Engineer: The target is a DUF2158 domain-containing protein from Noviherbaspirillum: MASVITHHSVRIVTLEPGDTVATQGLPGDIILEDIGRGWITHFIDEDGTVESYEDPFDTYNKALGSAKAAAEYQASGE

The starting antibody Fv, numbered sequentially along each chain, is: VH: EVQLQQSGAELVRPGASVKLSCTASGFSSSSRGQHWVKQRPEQGLEWIGRIDLRDGETRYAPKFQDKATITADTSSNTAYLQLSSLTSEDTAVYYCTRYELENFIIDVYWGQGTTLTVSS VL: DIQMTQTTSSLSASLGDRVTISCRASQDISNRLNWYQQKPDGTVKLLIYYALLLASGVPSRFSGSGSGTDYSLTISNLEQEDIATYFCQQYSSLPRTFGGGTKLEIK

Analyst: Every structure and binding outcome here is computed, not measured.

Engineer: What does VH R32I + VL R32G + VL Y49M do?

Analyst: VH Arg32 hydrogen-bonds to the target's backbone at Ala75, Ser76 and Gly77. VL Arg32 forms a salt bridge with target Glu72, and VL Tyr49 rests on Ala69. The design ranks far lower, with no reliable placement on the target. Losing both arginines' polar contacts may contribute, but the mutations cannot be separated.

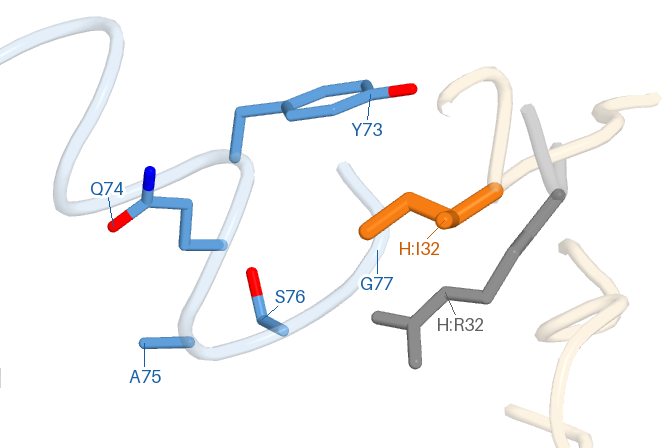
VH R32I beside target Tyr73 to Gly77, with the old side chain gray, the new one orange and target residues blue. Dashes in these pictures mark polar contacts in a single prediction; the text counts only contacts that most of the models share.

Engineer: And VH S28T + S30T + F104Y?

Analyst: Ser28 has no stable contact, and Ser30's backbone hydrogen-bonds to target Tyr73. Phe104, in CDR-H3, lies against target Thr41, His42, Phe43 and Tyr53, with a backbone bond to Ser66. The rank is about unchanged. Thr30 only grazes Tyr73, while Tyr104 keeps Phe43 and Tyr53 and hydrogen-bonds to Glu51, so gains and losses may cancel.

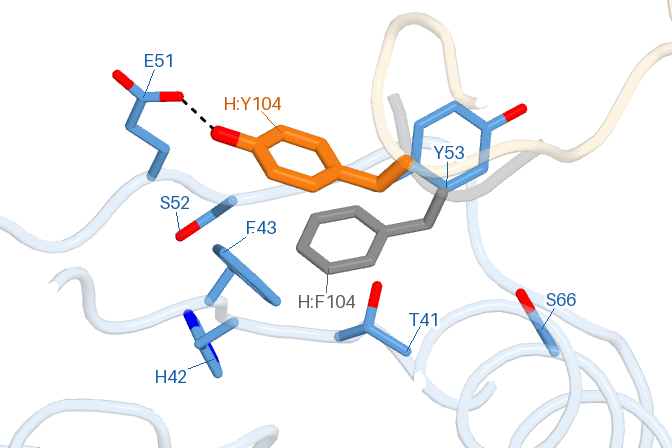
VH F104Y among target residues including Phe43, Glu51 and Tyr53.

Engineer: What about VH D55S, in CDR-H2?

Analyst: Asp55 makes no lasting target contact, and the mutation is computed to be roughly neutral. Ser55 also stays clear. VH His35 loses its hydrogen bond to target Glu78, apparently at little cost.

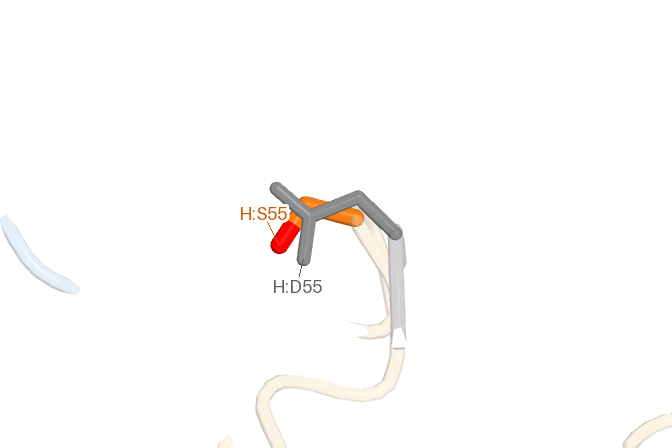
VH D55S, with no target residue close enough to draw.

Engineer: How does VL S92D fare?

Analyst: Ser92, in CDR-L3, does not steadily touch the target. The design is a better predicted binder and becomes the reference. Asp92 makes no contact either, though VH Tyr99 now meets target Tyr73. Any benefit is probably indirect.

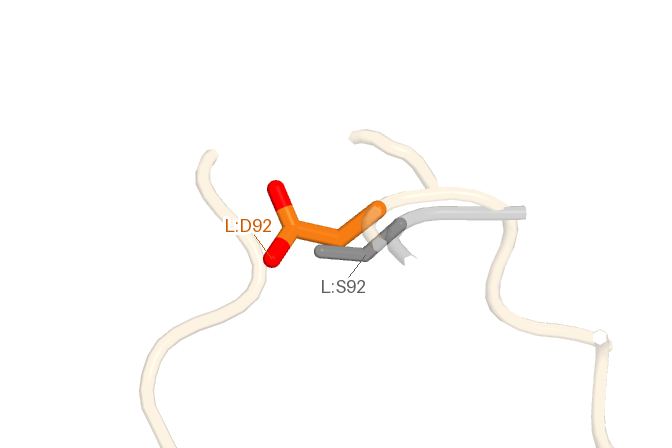
VL S92D, with no target residue within drawing range.

Engineer: With Asp92 in place, what does VH S31R do?

Analyst: Ser31, in CDR-H1, just brushes target Tyr73 in the reference. The mutation is expected to hurt. Arg31 finds no partner, and neighboring VH Arg32 loses its bond to Ala75 and its packing against Gly77. The long side chain may unsettle the loop.

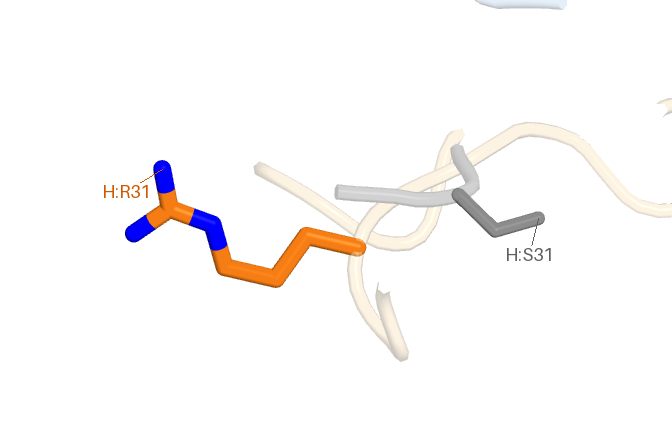
VH S31R, with the old binder laid onto the new pose and no target residue near enough to show.

Engineer: And VL Y91K?

Analyst: Tyr91, in CDR-L3, makes only slight contact with target Glu72. This is a far poorer predicted binder, and its position on the target is uncertain. The ring may support the surrounding loops in a way that flexible, charged lysine cannot.

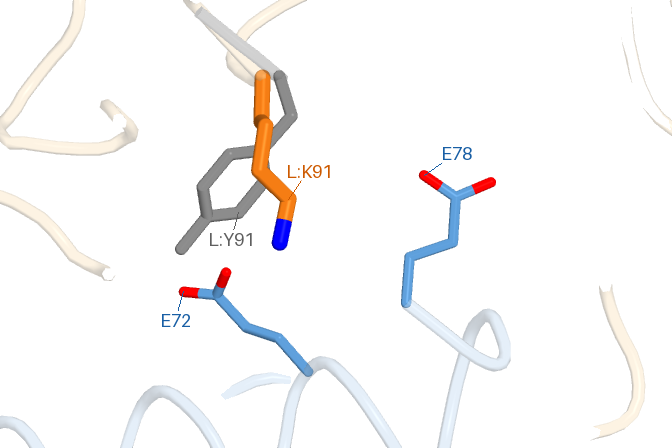
VL Y91K near target Glu72 and Glu78, with the variant laid onto the earlier design's pose.

Engineer: What happens with VL R32L?

Analyst: This removes the CDR-L1 arginine paired with target Glu72, and the design ranks lower. Leu32 hardly reaches the glutamate, and VL Tyr50 loses both its hydrogen bond to Glu72 and its contact with Ala69. The arginine probably holds these polar contacts together.

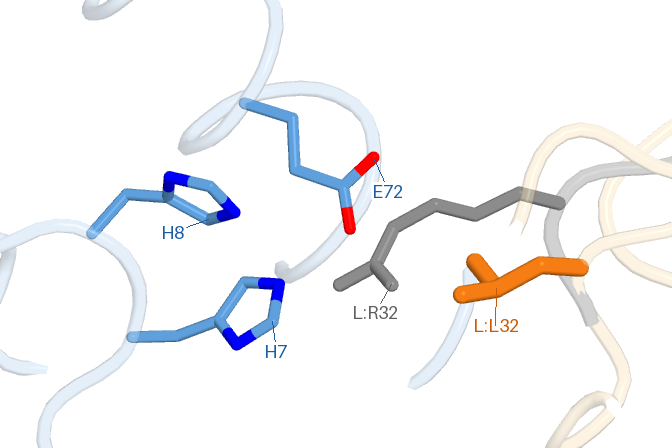
VL R32L near target His7, His8 and Glu72.

Engineer: What about VH F104Y alone?

Analyst: In the reference, Phe104 touches target Ile30, Thr41, Phe43, Tyr53 and Ala70, and its backbone bonds to Ser66. Predicted binding stays about level. Tyr104 sits against Phe43 and hydrogen-bonds to Glu51, while VH Leu101 leaves Ala70. The new bond seems to offset the lost packing.

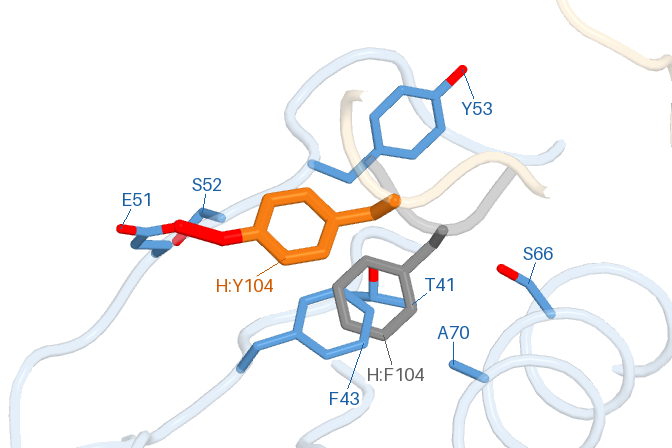
VH F104Y with target residues including Phe43, Glu51, Tyr53 and Ala70.

Engineer: And VL L53H, in CDR-L2?

Analyst: Leu53 lies along the target helix at Lys62, Gly65 and Ser66. The mutation is computed to be strongly unfavorable, leaving no trustworthy model of the complex. Glycine exposes a flat stretch of helix, which likely suits leucine better than a rigid, polar ring.

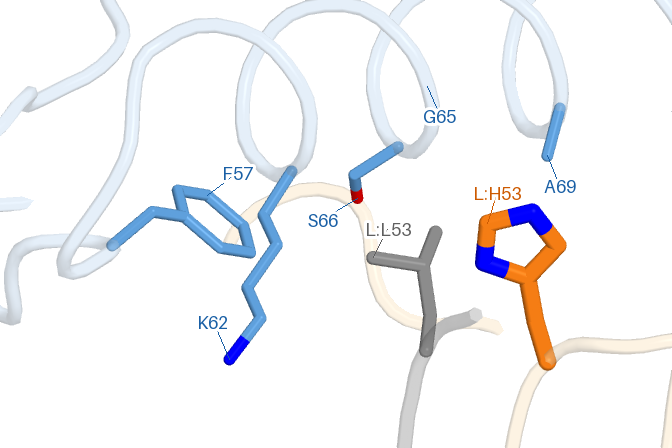
VL L53H by target Phe57, Lys62, Gly65, Ser66 and Ala69.

Engineer: How does VH R50K + VH L101Q + VL R32K compare?

Analyst: VH Arg50 and VL Arg32 form salt bridges with target Glu78 and Glu72 respectively, and Leu101 covers Ala70 and Tyr73. The design ranks much lower. Gln101 keeps those neighbors and Lys32 still touches Glu72, but both salt bridges vanish. Arginine's reach and geometry may matter beyond its charge, though glutamine's polarity could also contribute.

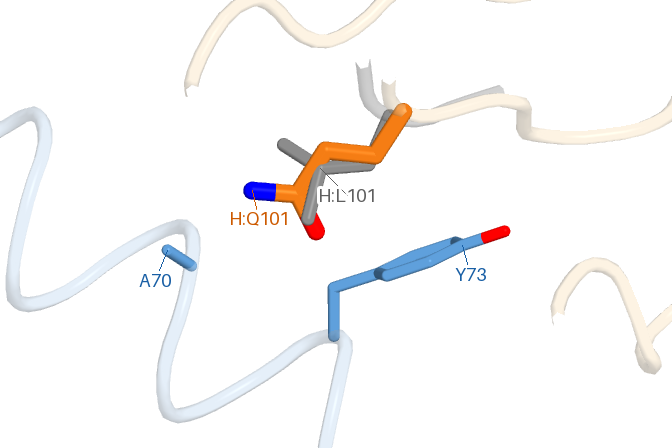
VH L101Q against target Ala70 and Tyr73.

Engineer: What does VL Y50F do?

Analyst: Tyr50, in CDR-L2, rests on target Gly65, Lys68 and Ala69 and hydrogen-bonds to Glu72. The design is a poorer predicted binder. Phe50 preserves the packing but loses the bond, which points to the hydroxyl as the useful difference.

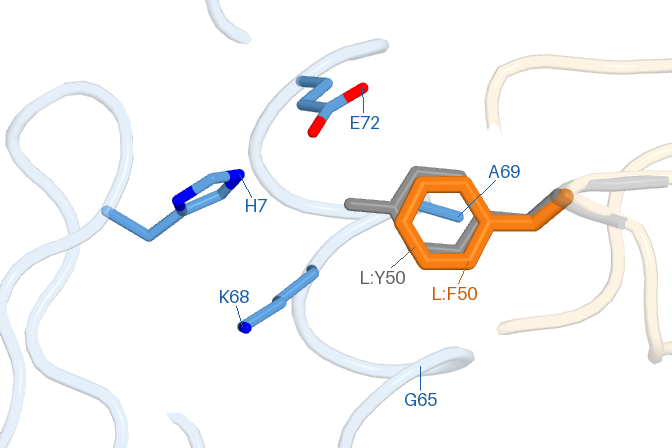
VL Y50F near target Gly65, Lys68, Ala69 and Glu72.

Engineer: And VH L101Y?

Analyst: Leu101 is the CDR-H3 residue over target Ala70 and Tyr73. The mutation is expected to help, and joins Asp92 in the reference. Tyr101 keeps both partners, perhaps covering them more fully with its ring. VH Ser30 now packs against Tyr73 as VH Tyr99 leaves it, and VH Phe104 trades Ile30 and Thr41 for Glu51 and Ser52.

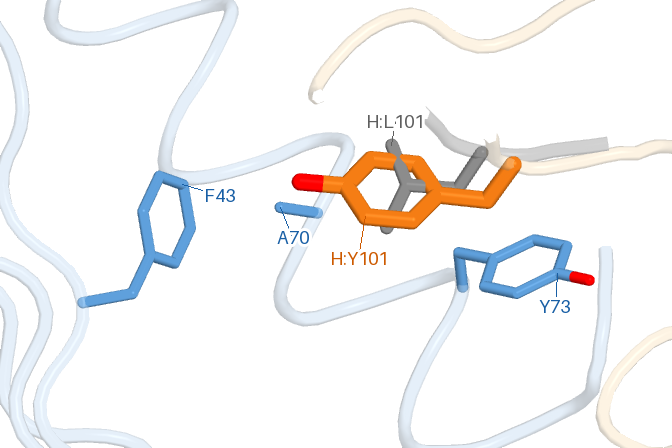
VH L101Y with target Phe43, Ala70 and Tyr73.

Engineer: What about VH E100W, next door?

Analyst: Glu100 only skims target Tyr73. The design falls far below the reference in rank. Trp100 finds no stable contact, and VH Ser30 and Ser31 lose hold of Tyr73. Glutamate may help keep the loops arranged around that ring.

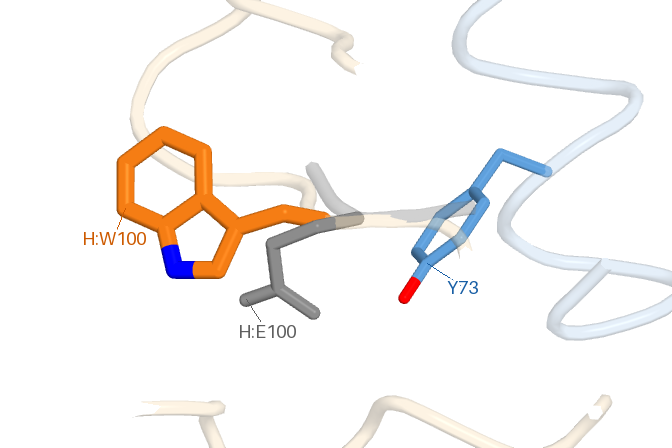
VH E100W near target Tyr73.

Engineer: And VH E100L + VH Y101R + VL N31D?

Analyst: Glu100 borders target Tyr73, Tyr101 covers it and Ala70, and Asn31, in CDR-L1, has no steady partner. The combination is computed to be very unfavorable. Leu100 and Asp31 stay clear of the target, and Arg101 keeps only Tyr73. VH Ser30 and Ser31 again release Tyr73, which fits a role for Glu100 without isolating it.

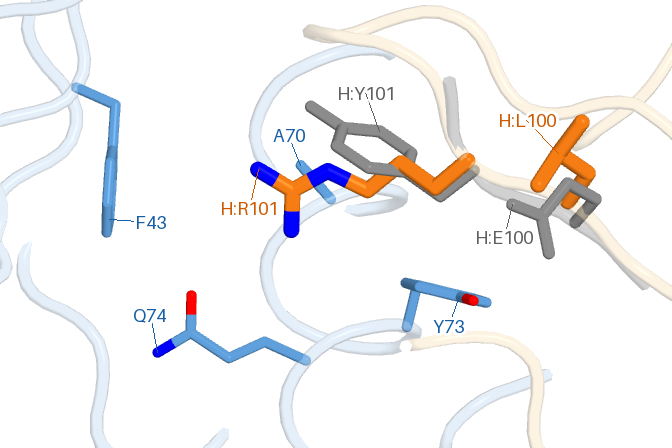
VH Y101R and E100L near target Phe43, Ala70, Tyr73 and Gln74.

Engineer: How does VH Q34M + VH D55S + VL N31D fare?

Analyst: None of these residues has a lasting target contact. The design ranks higher, and all three mutations enter the reference. The new residues make no contacts either, so the interface does not explain the gain. D55S alone was neutral in an earlier background, but no single mutation can be credited.

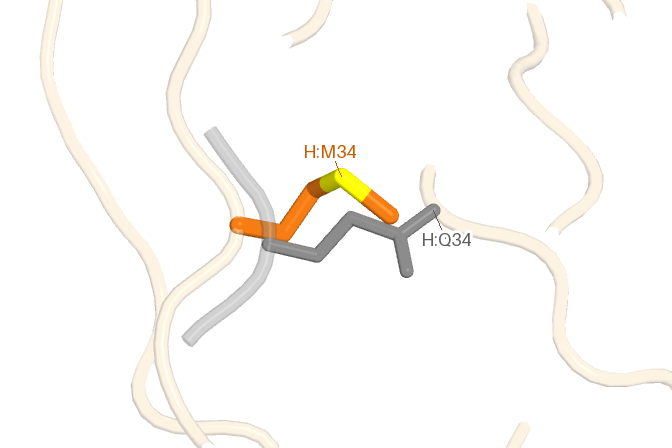
VH Q34M, with no target residue close enough to appear.

Engineer: What does VH Y99D do?

Analyst: Tyr99, in CDR-H3, lies against the target's terminal Glu78. The mutation is expected to hurt badly. Asp99 still touches Glu78, so like charges probably repel. VH Tyr101 gains a backbone bond to Tyr73, while VH Ser30 stops packing there.

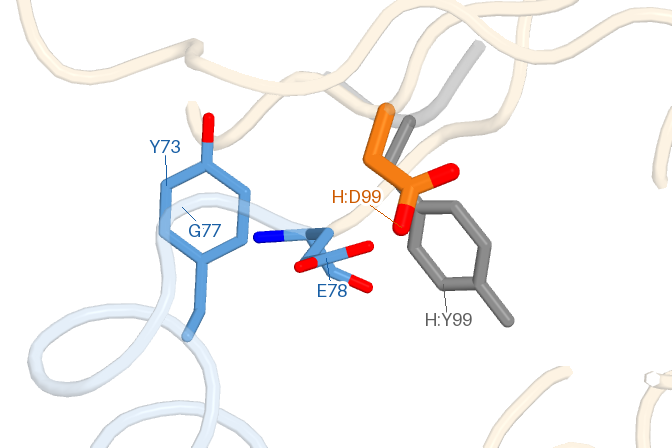
VH Y99D beside target Tyr73, Gly77 and Glu78.

Engineer: And VH Y101P + VH F104W + VL L52Y?

Analyst: Tyr101 covers target Ala70 and Tyr73, Phe104 meets Phe43 and Glu51 to Tyr53, and Leu52 touches Asn61 and Lys62. The result is a much poorer predicted binder. Pro101 loses Ala70, and Trp104 keeps Phe43 but swaps the rest for Gln74. Tyr52 bonds to Asn61's backbone, while VL Tyr50 loses its bond to Glu72. Proline and the bulkier tryptophan may distort CDR-H3, though the effects are inseparable.

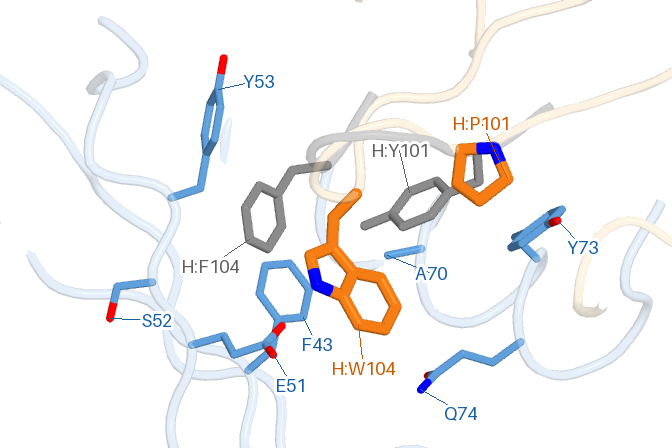
VH F104W and Y101P near target Phe43, Glu51 to Tyr53, Ala70, Tyr73 and Gln74.

Engineer: Which design is best overall?

Analyst: The one carrying VH Q34M + D55S + L101Y and VL N31D + S92D. It ranks far above the start, with a confidently predicted interface: VH: EVQLQQSGAELVRPGASVKLSCTASGFSSSSRGMHWVKQRPEQGLEWIGRIDLRSGETRYAPKFQDKATITADTSSNTAYLQLSSLTSEDTAVYYCTRYEYENFIIDVYWGQGTTLTVSS VL: DIQMTQTTSSLSASLGDRVTISCRASQDISDRLNWYQQKPDGTVKLLIYYALLLASGVPSRFSGSGSGTDYSLTISNLEQEDIATYFCQQYDSLPRTFGGGTKLEIK

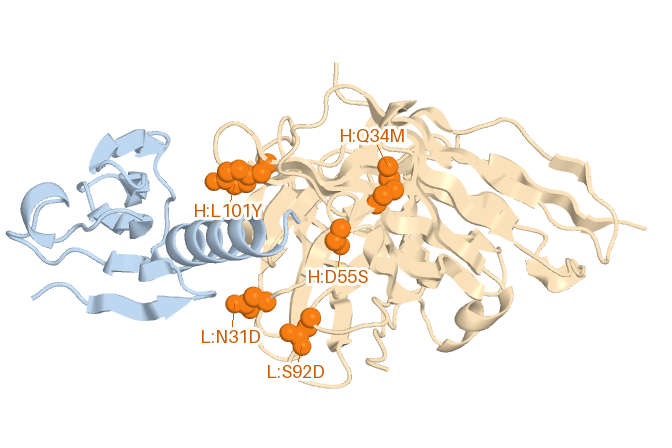
The final complex, with the target pale blue, the binder pale orange and side chains that differ from the start as orange spheres.

Engineer: So what does this target want from a binder?

Analyst: The predictions favor polar partners for its glutamates and close packing along its C-terminal helix. Target Glu72 takes VL Arg32 and the hydroxyl of VL Tyr50. Glu78 takes VH Arg50 and VL Arg96, with VH His35 and Tyr99 alongside, while VH Arg32 holds the preceding Ser76 and Gly77.

On the helix, the models favor nonpolar VL Leu53 over Gly65, tyrosine at VH 101 over Ala70 and Tyr73, and small VH Ser30 and Ser31 beside Tyr73. Phenylalanine or tyrosine at VH 104 suits the patch around target Phe43.

They disfavor an acid at VH 99, histidine at VL 53, arginine at VH 31, and replacing the salt-bridging arginines. VH Glu100 and VL Tyr91 appear worth keeping despite their slight contact, and mutations away from the target can also improve predicted binding.